Client: My target is the bacterial transcription elongation factor GreA: MACRTRPDEGKRIGSPIVHTPSRARRDRRIGMDFLTPDEKRKLETRLEELRANRPRLSQRIAEARALGDLKENAEYHSAREQQGLEEAEIRRIEERLARAHVIDDNSRRAEDVVFLGSTVKLREVSSGDVDVYRLVGEASRDPSSDVIEVTASSPMGEALMKARVGEQIRVKAPRGIKTFEIVELL

The starting design is a 94-residue minibinder: GKQEELNFKRVEKAYKKMFREFLKSRGMSKKEVRKILEKLMDDFLKEVKKYMPEEYDKVKEILGDYFEYLVENVDSPEIEKKMKHLFLPLFYAQ

Predicted structure:
């Protein structure tokens, strides 16, 4: 029930409560001053796709108008709505690329220091569990991945940033403190 | 403070309940697993909304991103580890 969005109920998940990564990225530029080279490339590719679609969408709007108002109102409004969504995304990506600083991956390895884009092996001190984490600017949320993504703005991301191999970090969350040891940069 | 700690403990307990109940759906058809998980997530989200309302939208979004994977993989030997790890994105890592 709560997993279903407003458009239609159906008990099928259909993932109506699922927000794609692209929707999450539209929220704001808060806390994102850095990008890895891969994240930058991904944004540039998406921007190119959106820009390439501009002429097609403009032509679709023009054709819908030319066919007459009564028959084509739904098609016209749909095309205009899509145009608005795509132009907003273009603006968000342009702003992010203009403000972002690309991090040099090579300097991280030389210093055993955790930076944006680092993949690290952490041991949770209380349980002894060892797992692999990656510090990211924006989570992809690929559920099939064995790597736990940590956003830089999260409590865990703030604790990991610039920490060194062998260091223990304390992560404060609403209730408790979890302590992790940085075992290895991968 | 102390009230936040109590609220978090209630949500954590609800998550562990959802986790245990989800694992009981192993061996069922994916249609049945999907229906069960929808209900379990709804029940958990009610607890989040009641005790940690500031986290509700984020938790709902993350659970939605993982929903289909969990349904498709309920019988996987790795599903228990995945469910334990999912708690980190919900409240610590994202």

Where do they meet?

Consultant: Binder helix 4 lies against target strands carrying Asp131 and Ile148 to Thr151. Helix 3 meets the target loop around Arg141 and Pro143, while helix 1 reaches another loop at Pro174 and Arg175. Every structure and outcome here comes from a computer prediction, with nothing measured in a lab.

Client: Taking the best design so far as the parent, what do E5D and I62L do together?

Consultant: That variant ranks lower. In helix 1, Glu5 rests against the target's Arg175, which the shorter Asp only grazes. In helix 3, Leu62 keeps the contact Ile had with the target's Arg141. Lost reach may be the cause, but neither mutation is isolated.

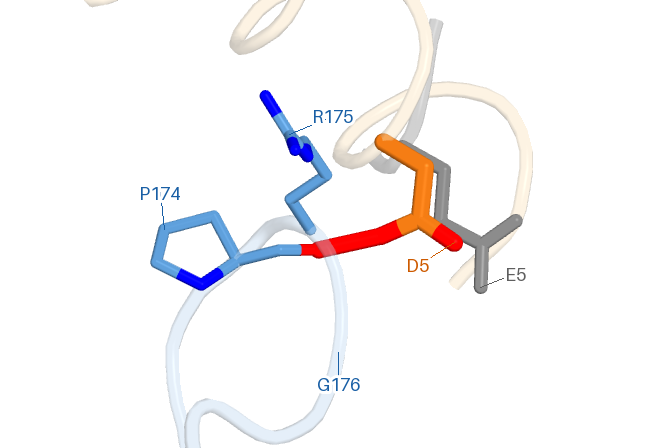
E5D beside Pro174, Arg175 and Gly176, with the old side chain gray, the new one orange and target residues blue. Here and below, any dashes link polar atoms that lie close in one sampled model; the discussion ignores those that don't recur across predictions.

Client: What about A93T, at the end of helix 4?

Consultant: It is expected to hurt. Ala93 sits against the target's Val150, and its backbone hydrogen-bonds to Thr151 and Ser154. Thr keeps most of this and adds a bond to the target's Glu149 backbone, but the binder's Gln94 loses its own bond there. The branched side chain may unsettle a snug fit.

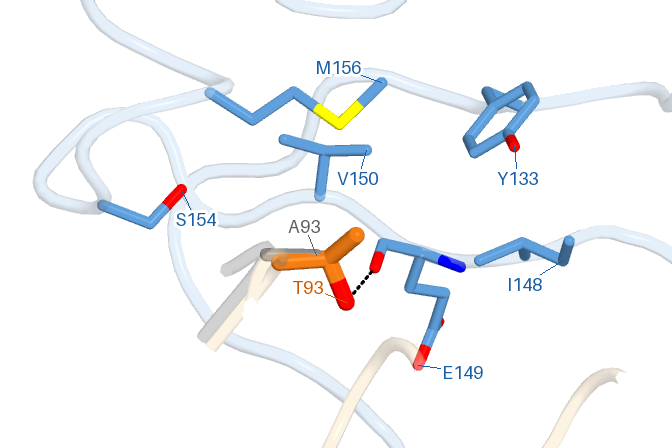
A93T with target residues including Glu149, Val150 and Ser154.

Client: And Y69R with Q94L?

Consultant: Predicted binding is far weaker. In the parent, Tyr69 of helix 3 covers the target's Pro143 and Ser144, and the terminal Gln94 hydrogen-bonds to the target's Arg141 and Glu149 backbone. Losing the ring or the amide could each matter, but the variant cannot be placed reliably, so its contacts are unknown.

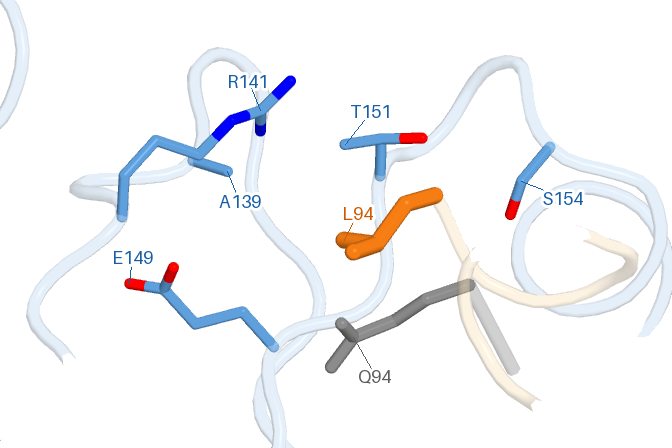
Q94L near the target's Ala139, Arg141, Glu149, Thr151 and Ser154.

Client: How do E5S, F8W and Y92R fare?

Consultant: They come out far behind in the prediction, with no dependable binding arrangement. The parent's Glu5 and Phe8 lean on the target's Arg175 loop, and Tyr92 in helix 4 lies against the target's Ala173 and Lys178. An Arg near that lysine might be repelled, though any of these mutations could contribute.

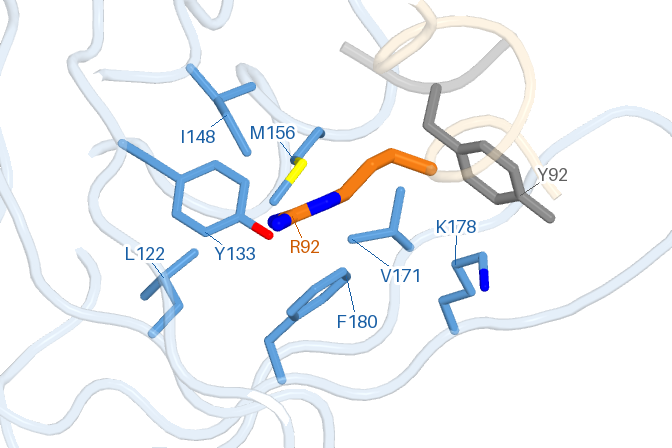
Y92R, laid onto the parent's pose, among target residues including Tyr133, Met156, Val171 and Lys178.

Client: What of E5R, F67I and Y92N?

Consultant: This variant ranks far lower too, and its placement is uncertain. It puts a positive charge where Glu5 meets the target's Arg175 and removes the Tyr92 ring. Phe67 in helix 3 has no lasting target contact, but might support the binder's fold. These effects cannot be separated.

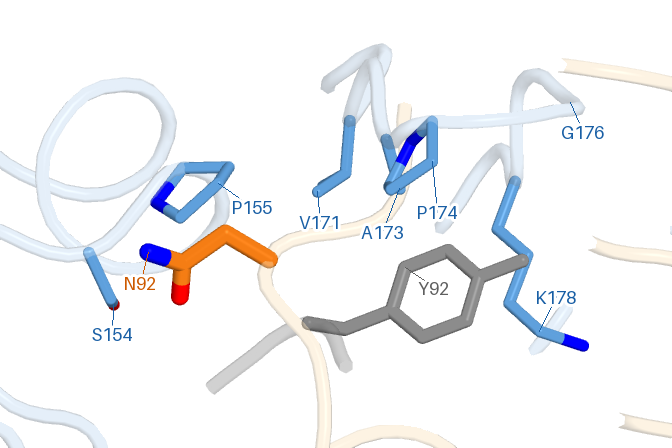
Y92N, laid onto the parent's pose, near target residues including Val171, Ala173 and Lys178.

Client: Does E68R, in helix 3, change anything?

Consultant: The ranking stays about level, so the parent stands. Neither Glu nor Arg holds a contact with the target. The binder shifts its position, but the charge reversal appears tolerated.

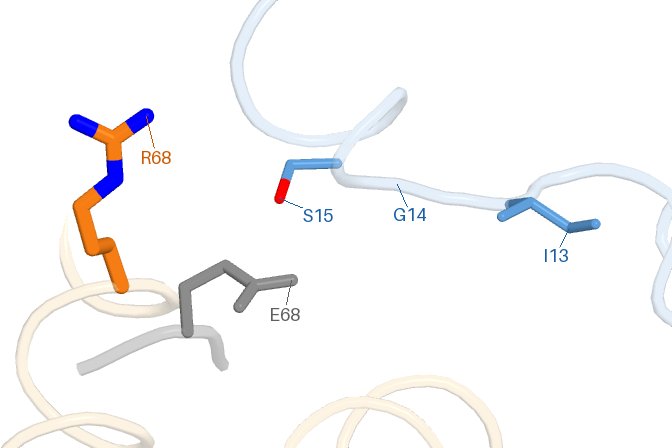
E68R with the target's Ile13, Gly14 and Ser15.

Client: And Y92V alone?

Consultant: It is predicted to bind worse. Val keeps the backbone hydrogen bond to the target's Met156 but loses the contacts with Ala173 and Lys178, and the binder shifts. That suggests the large ring supplies packing that a short side chain cannot.

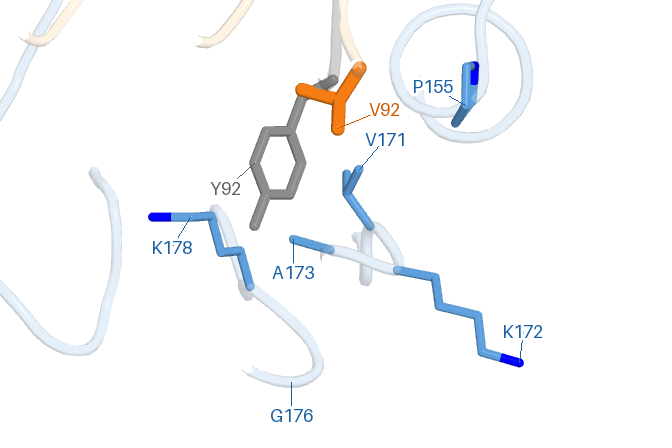
Y92V near target residues including Val171, Ala173 and Lys178.

Client: What does D65I do in helix 3?

Consultant: It ranks higher and becomes the parent. Asp65 forms a salt bridge with the target's Arg141. Ile gives that up, yet still lies against Arg141 and now reaches Pro143. Nonpolar contact with the proline ring and the arginine's carbon chain seems worth more here than the charge pair.

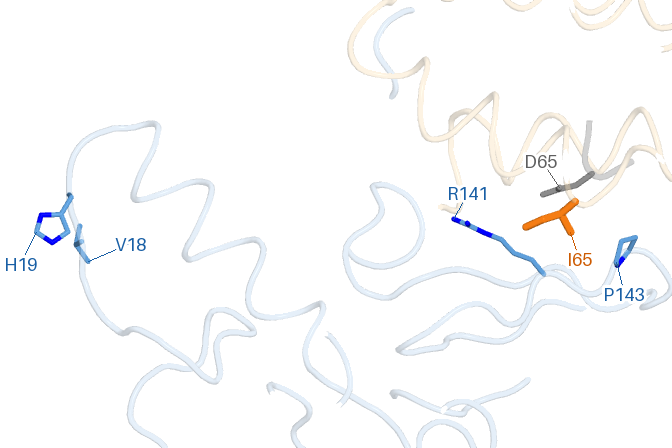
D65I with the target's Val18, His19, Arg141 and Pro143.

Client: On that parent, what about E5R with M52L?

Consultant: The prediction is essentially unchanged, and neither is kept. Arg5 only brushes the target's Pro174 and Arg175, where Glu had firmer contact with Arg175. Binder loop residue 52 trades a glancing touch on Pro174 for one on Arg175. Either both mutations matter little or they offset each other.

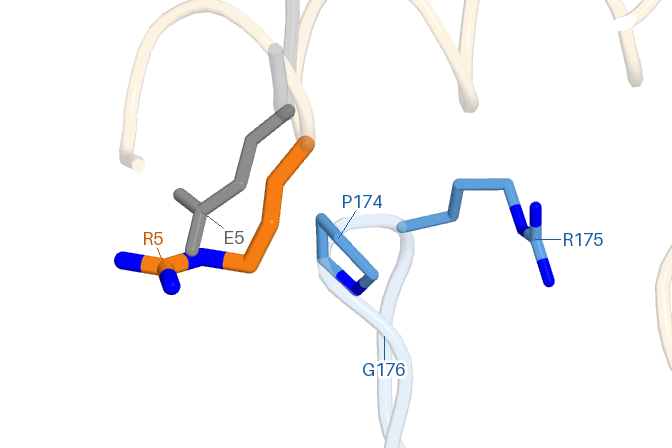
E5R beside the target's Pro174, Arg175 and Gly176.

Client: How does Y69S compare?

Consultant: Predicted binding is weaker. Tyr69 spans the target's Pro143 and Ser144, whereas Ser hardly reaches Pro143. Helix 4 gains some nonpolar contacts, but Lys81 loses its salt bridge to the target's Asp131, and Lys82 its hydrogen bond to the target's Ser145 backbone. The ring probably helps seat this whole side of the binder.

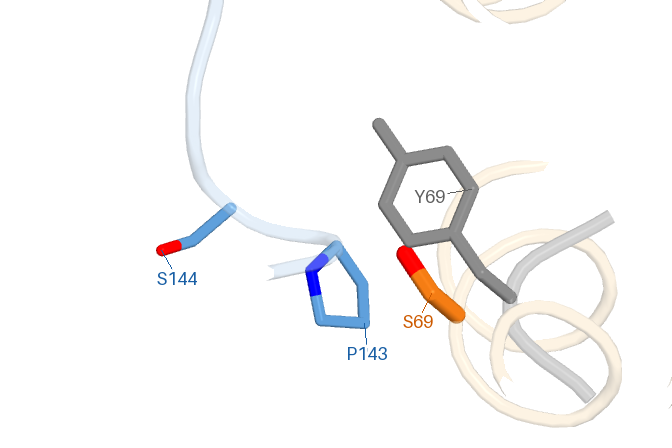
Y69S with the target's Pro143 and Ser144.

Client: And E32K, in helix 2?

Consultant: It ranks about the same and is not carried forward. Neither side chain engages the target, which probably explains the indifference to charge.

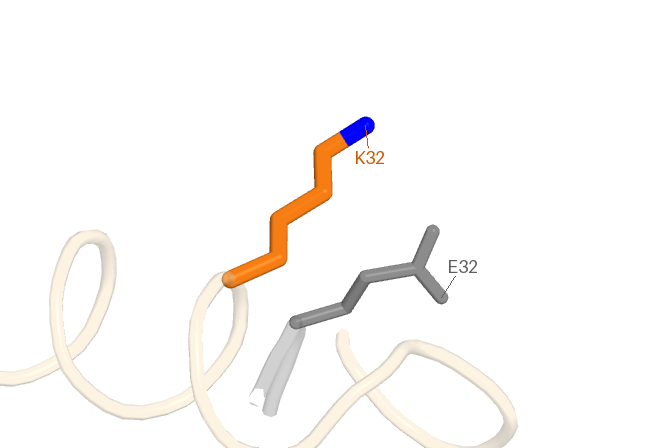
E32K, with no target residue near enough to draw.

Client: What happens with Q94V?

Consultant: It comes out behind in the prediction. Gln94 hydrogen-bonds to the target's Arg141 and Glu149 backbone and rests on Thr151, while Val only skims them. The binder's Ala93 also loses a bond to Thr151. Some new packing appears elsewhere, but this spot seems to need the longer, polar side chain.

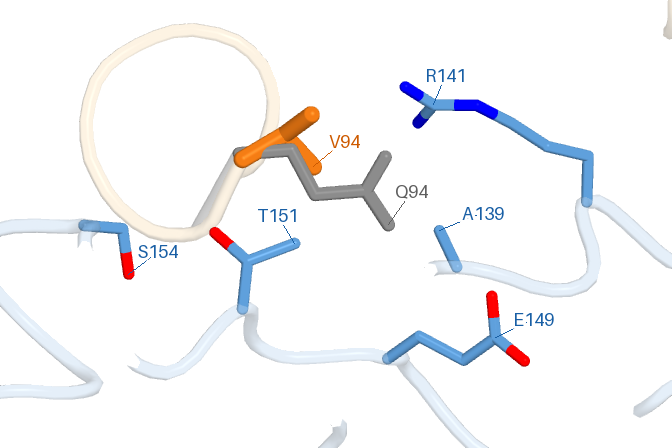
Q94V near the target's Ala139, Arg141, Glu149, Thr151 and Ser154.

Client: What about G1S with M52L?

Consultant: The pair is predicted to bind better, and both enter the parent. The binder's first residue has no stable target contact either way, and Leu52 loses the faint touch Met had on the target's Pro174. The contacts don't explain the gain, and neither mutation can take the credit alone.

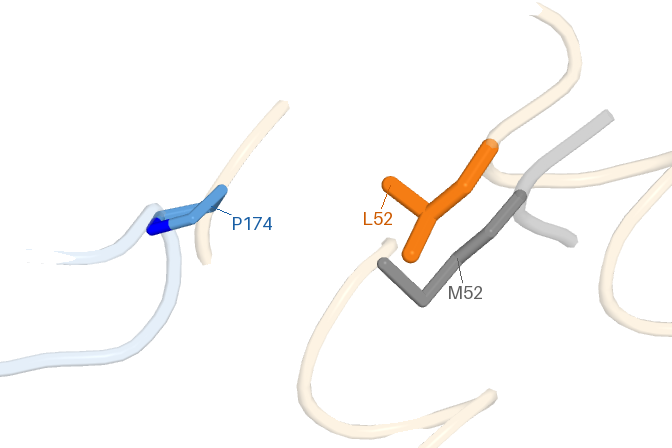
M52L with the target's Pro174.

Client: Does I65V make a difference?

Consultant: It roughly ties with the parent, so Ile stays. Val is one carbon smaller but meets the same target residues, Arg141 and Pro143, and apparently serves equally well.

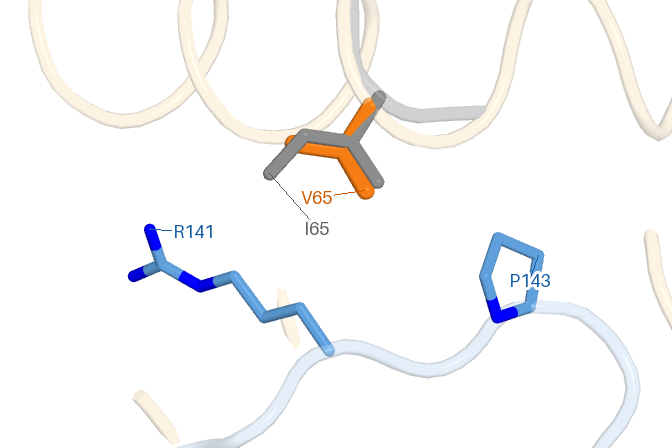
I65V beside the target's Arg141 and Pro143.

Client: And R26K, I65V and P89I together?

Consultant: They come out ahead in the prediction, and all are kept. Binder loop residue 26 stays clear of the target, and Val65, neutral by itself, retains its contacts. In helix 4, Ile89 settles against the target's Ile148, where Pro had no steady contact, and Tyr92 now reaches the target's Val171. Replacing proline may also regularize the helix, so P89I is the likeliest contributor, though no variant isolates it.

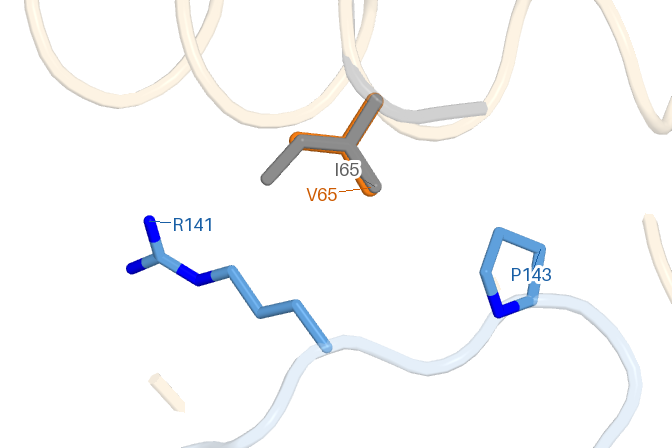
I65V in the combined variant, with the target's Arg141 and Pro143.

Client: What does E55L do in helix 3?

Consultant: It leaves the ranking about where it is and is not adopted. Glu55 just grazes the target's Pro174, and Leu makes no lasting contact, so little seems to be at stake.

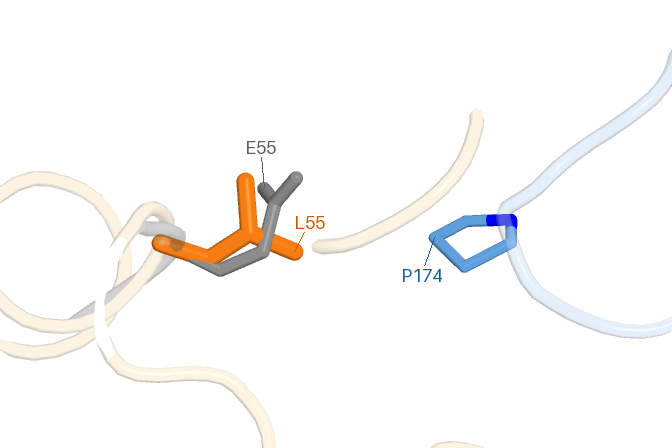
E55L with the target's Pro174.

Client: Which design is best overall?

Consultant: The one carrying G1S, R26K, M52L, D65V and P89I relative to the start. It ranks far higher than the starting design, and its interface is predicted with confidence.

Its sequence is: SKQEELNFKRVEKAYKKMFREFLKSKGMSKKEVRKILEKLMDDFLKEVKKYLPEEYDKVKEILGVYFEYLVENVDSPEIEKKMKHLFLILFYAQ

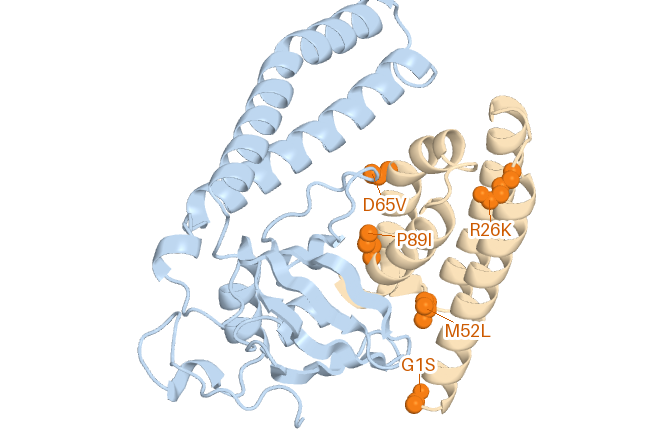
The whole final complex, with the target pale blue, the binder pale orange and side chains that differ from the start as orange spheres.

Client: So what does this target want from a binder?

Consultant: The predictions favor a closely fitted end to helix 4. That means a large ring at binder position 92 against the target's Val171, Ala173 and Lys178, a small Ala93 whose backbone bonds to the target's Thr151 and Ser154, and a polar Gln94 for its Arg141 and Glu149. A nonpolar residue at 89, facing the target's Ile148, probably helps.

On helix 3, they favor Ile or Val at 65 and an aromatic Tyr69 over the target's Arg141 to Ser144 loop. The binder's Phe8, Glu61, Tyr66, Lys82 and His85 also make contacts, though no variant tests them singly.

Shrinking Tyr69 or Tyr92, putting Thr at 93 or making position 94 nonpolar is expected to hurt, and reversing charge at 32 or 68 brings no predicted gain.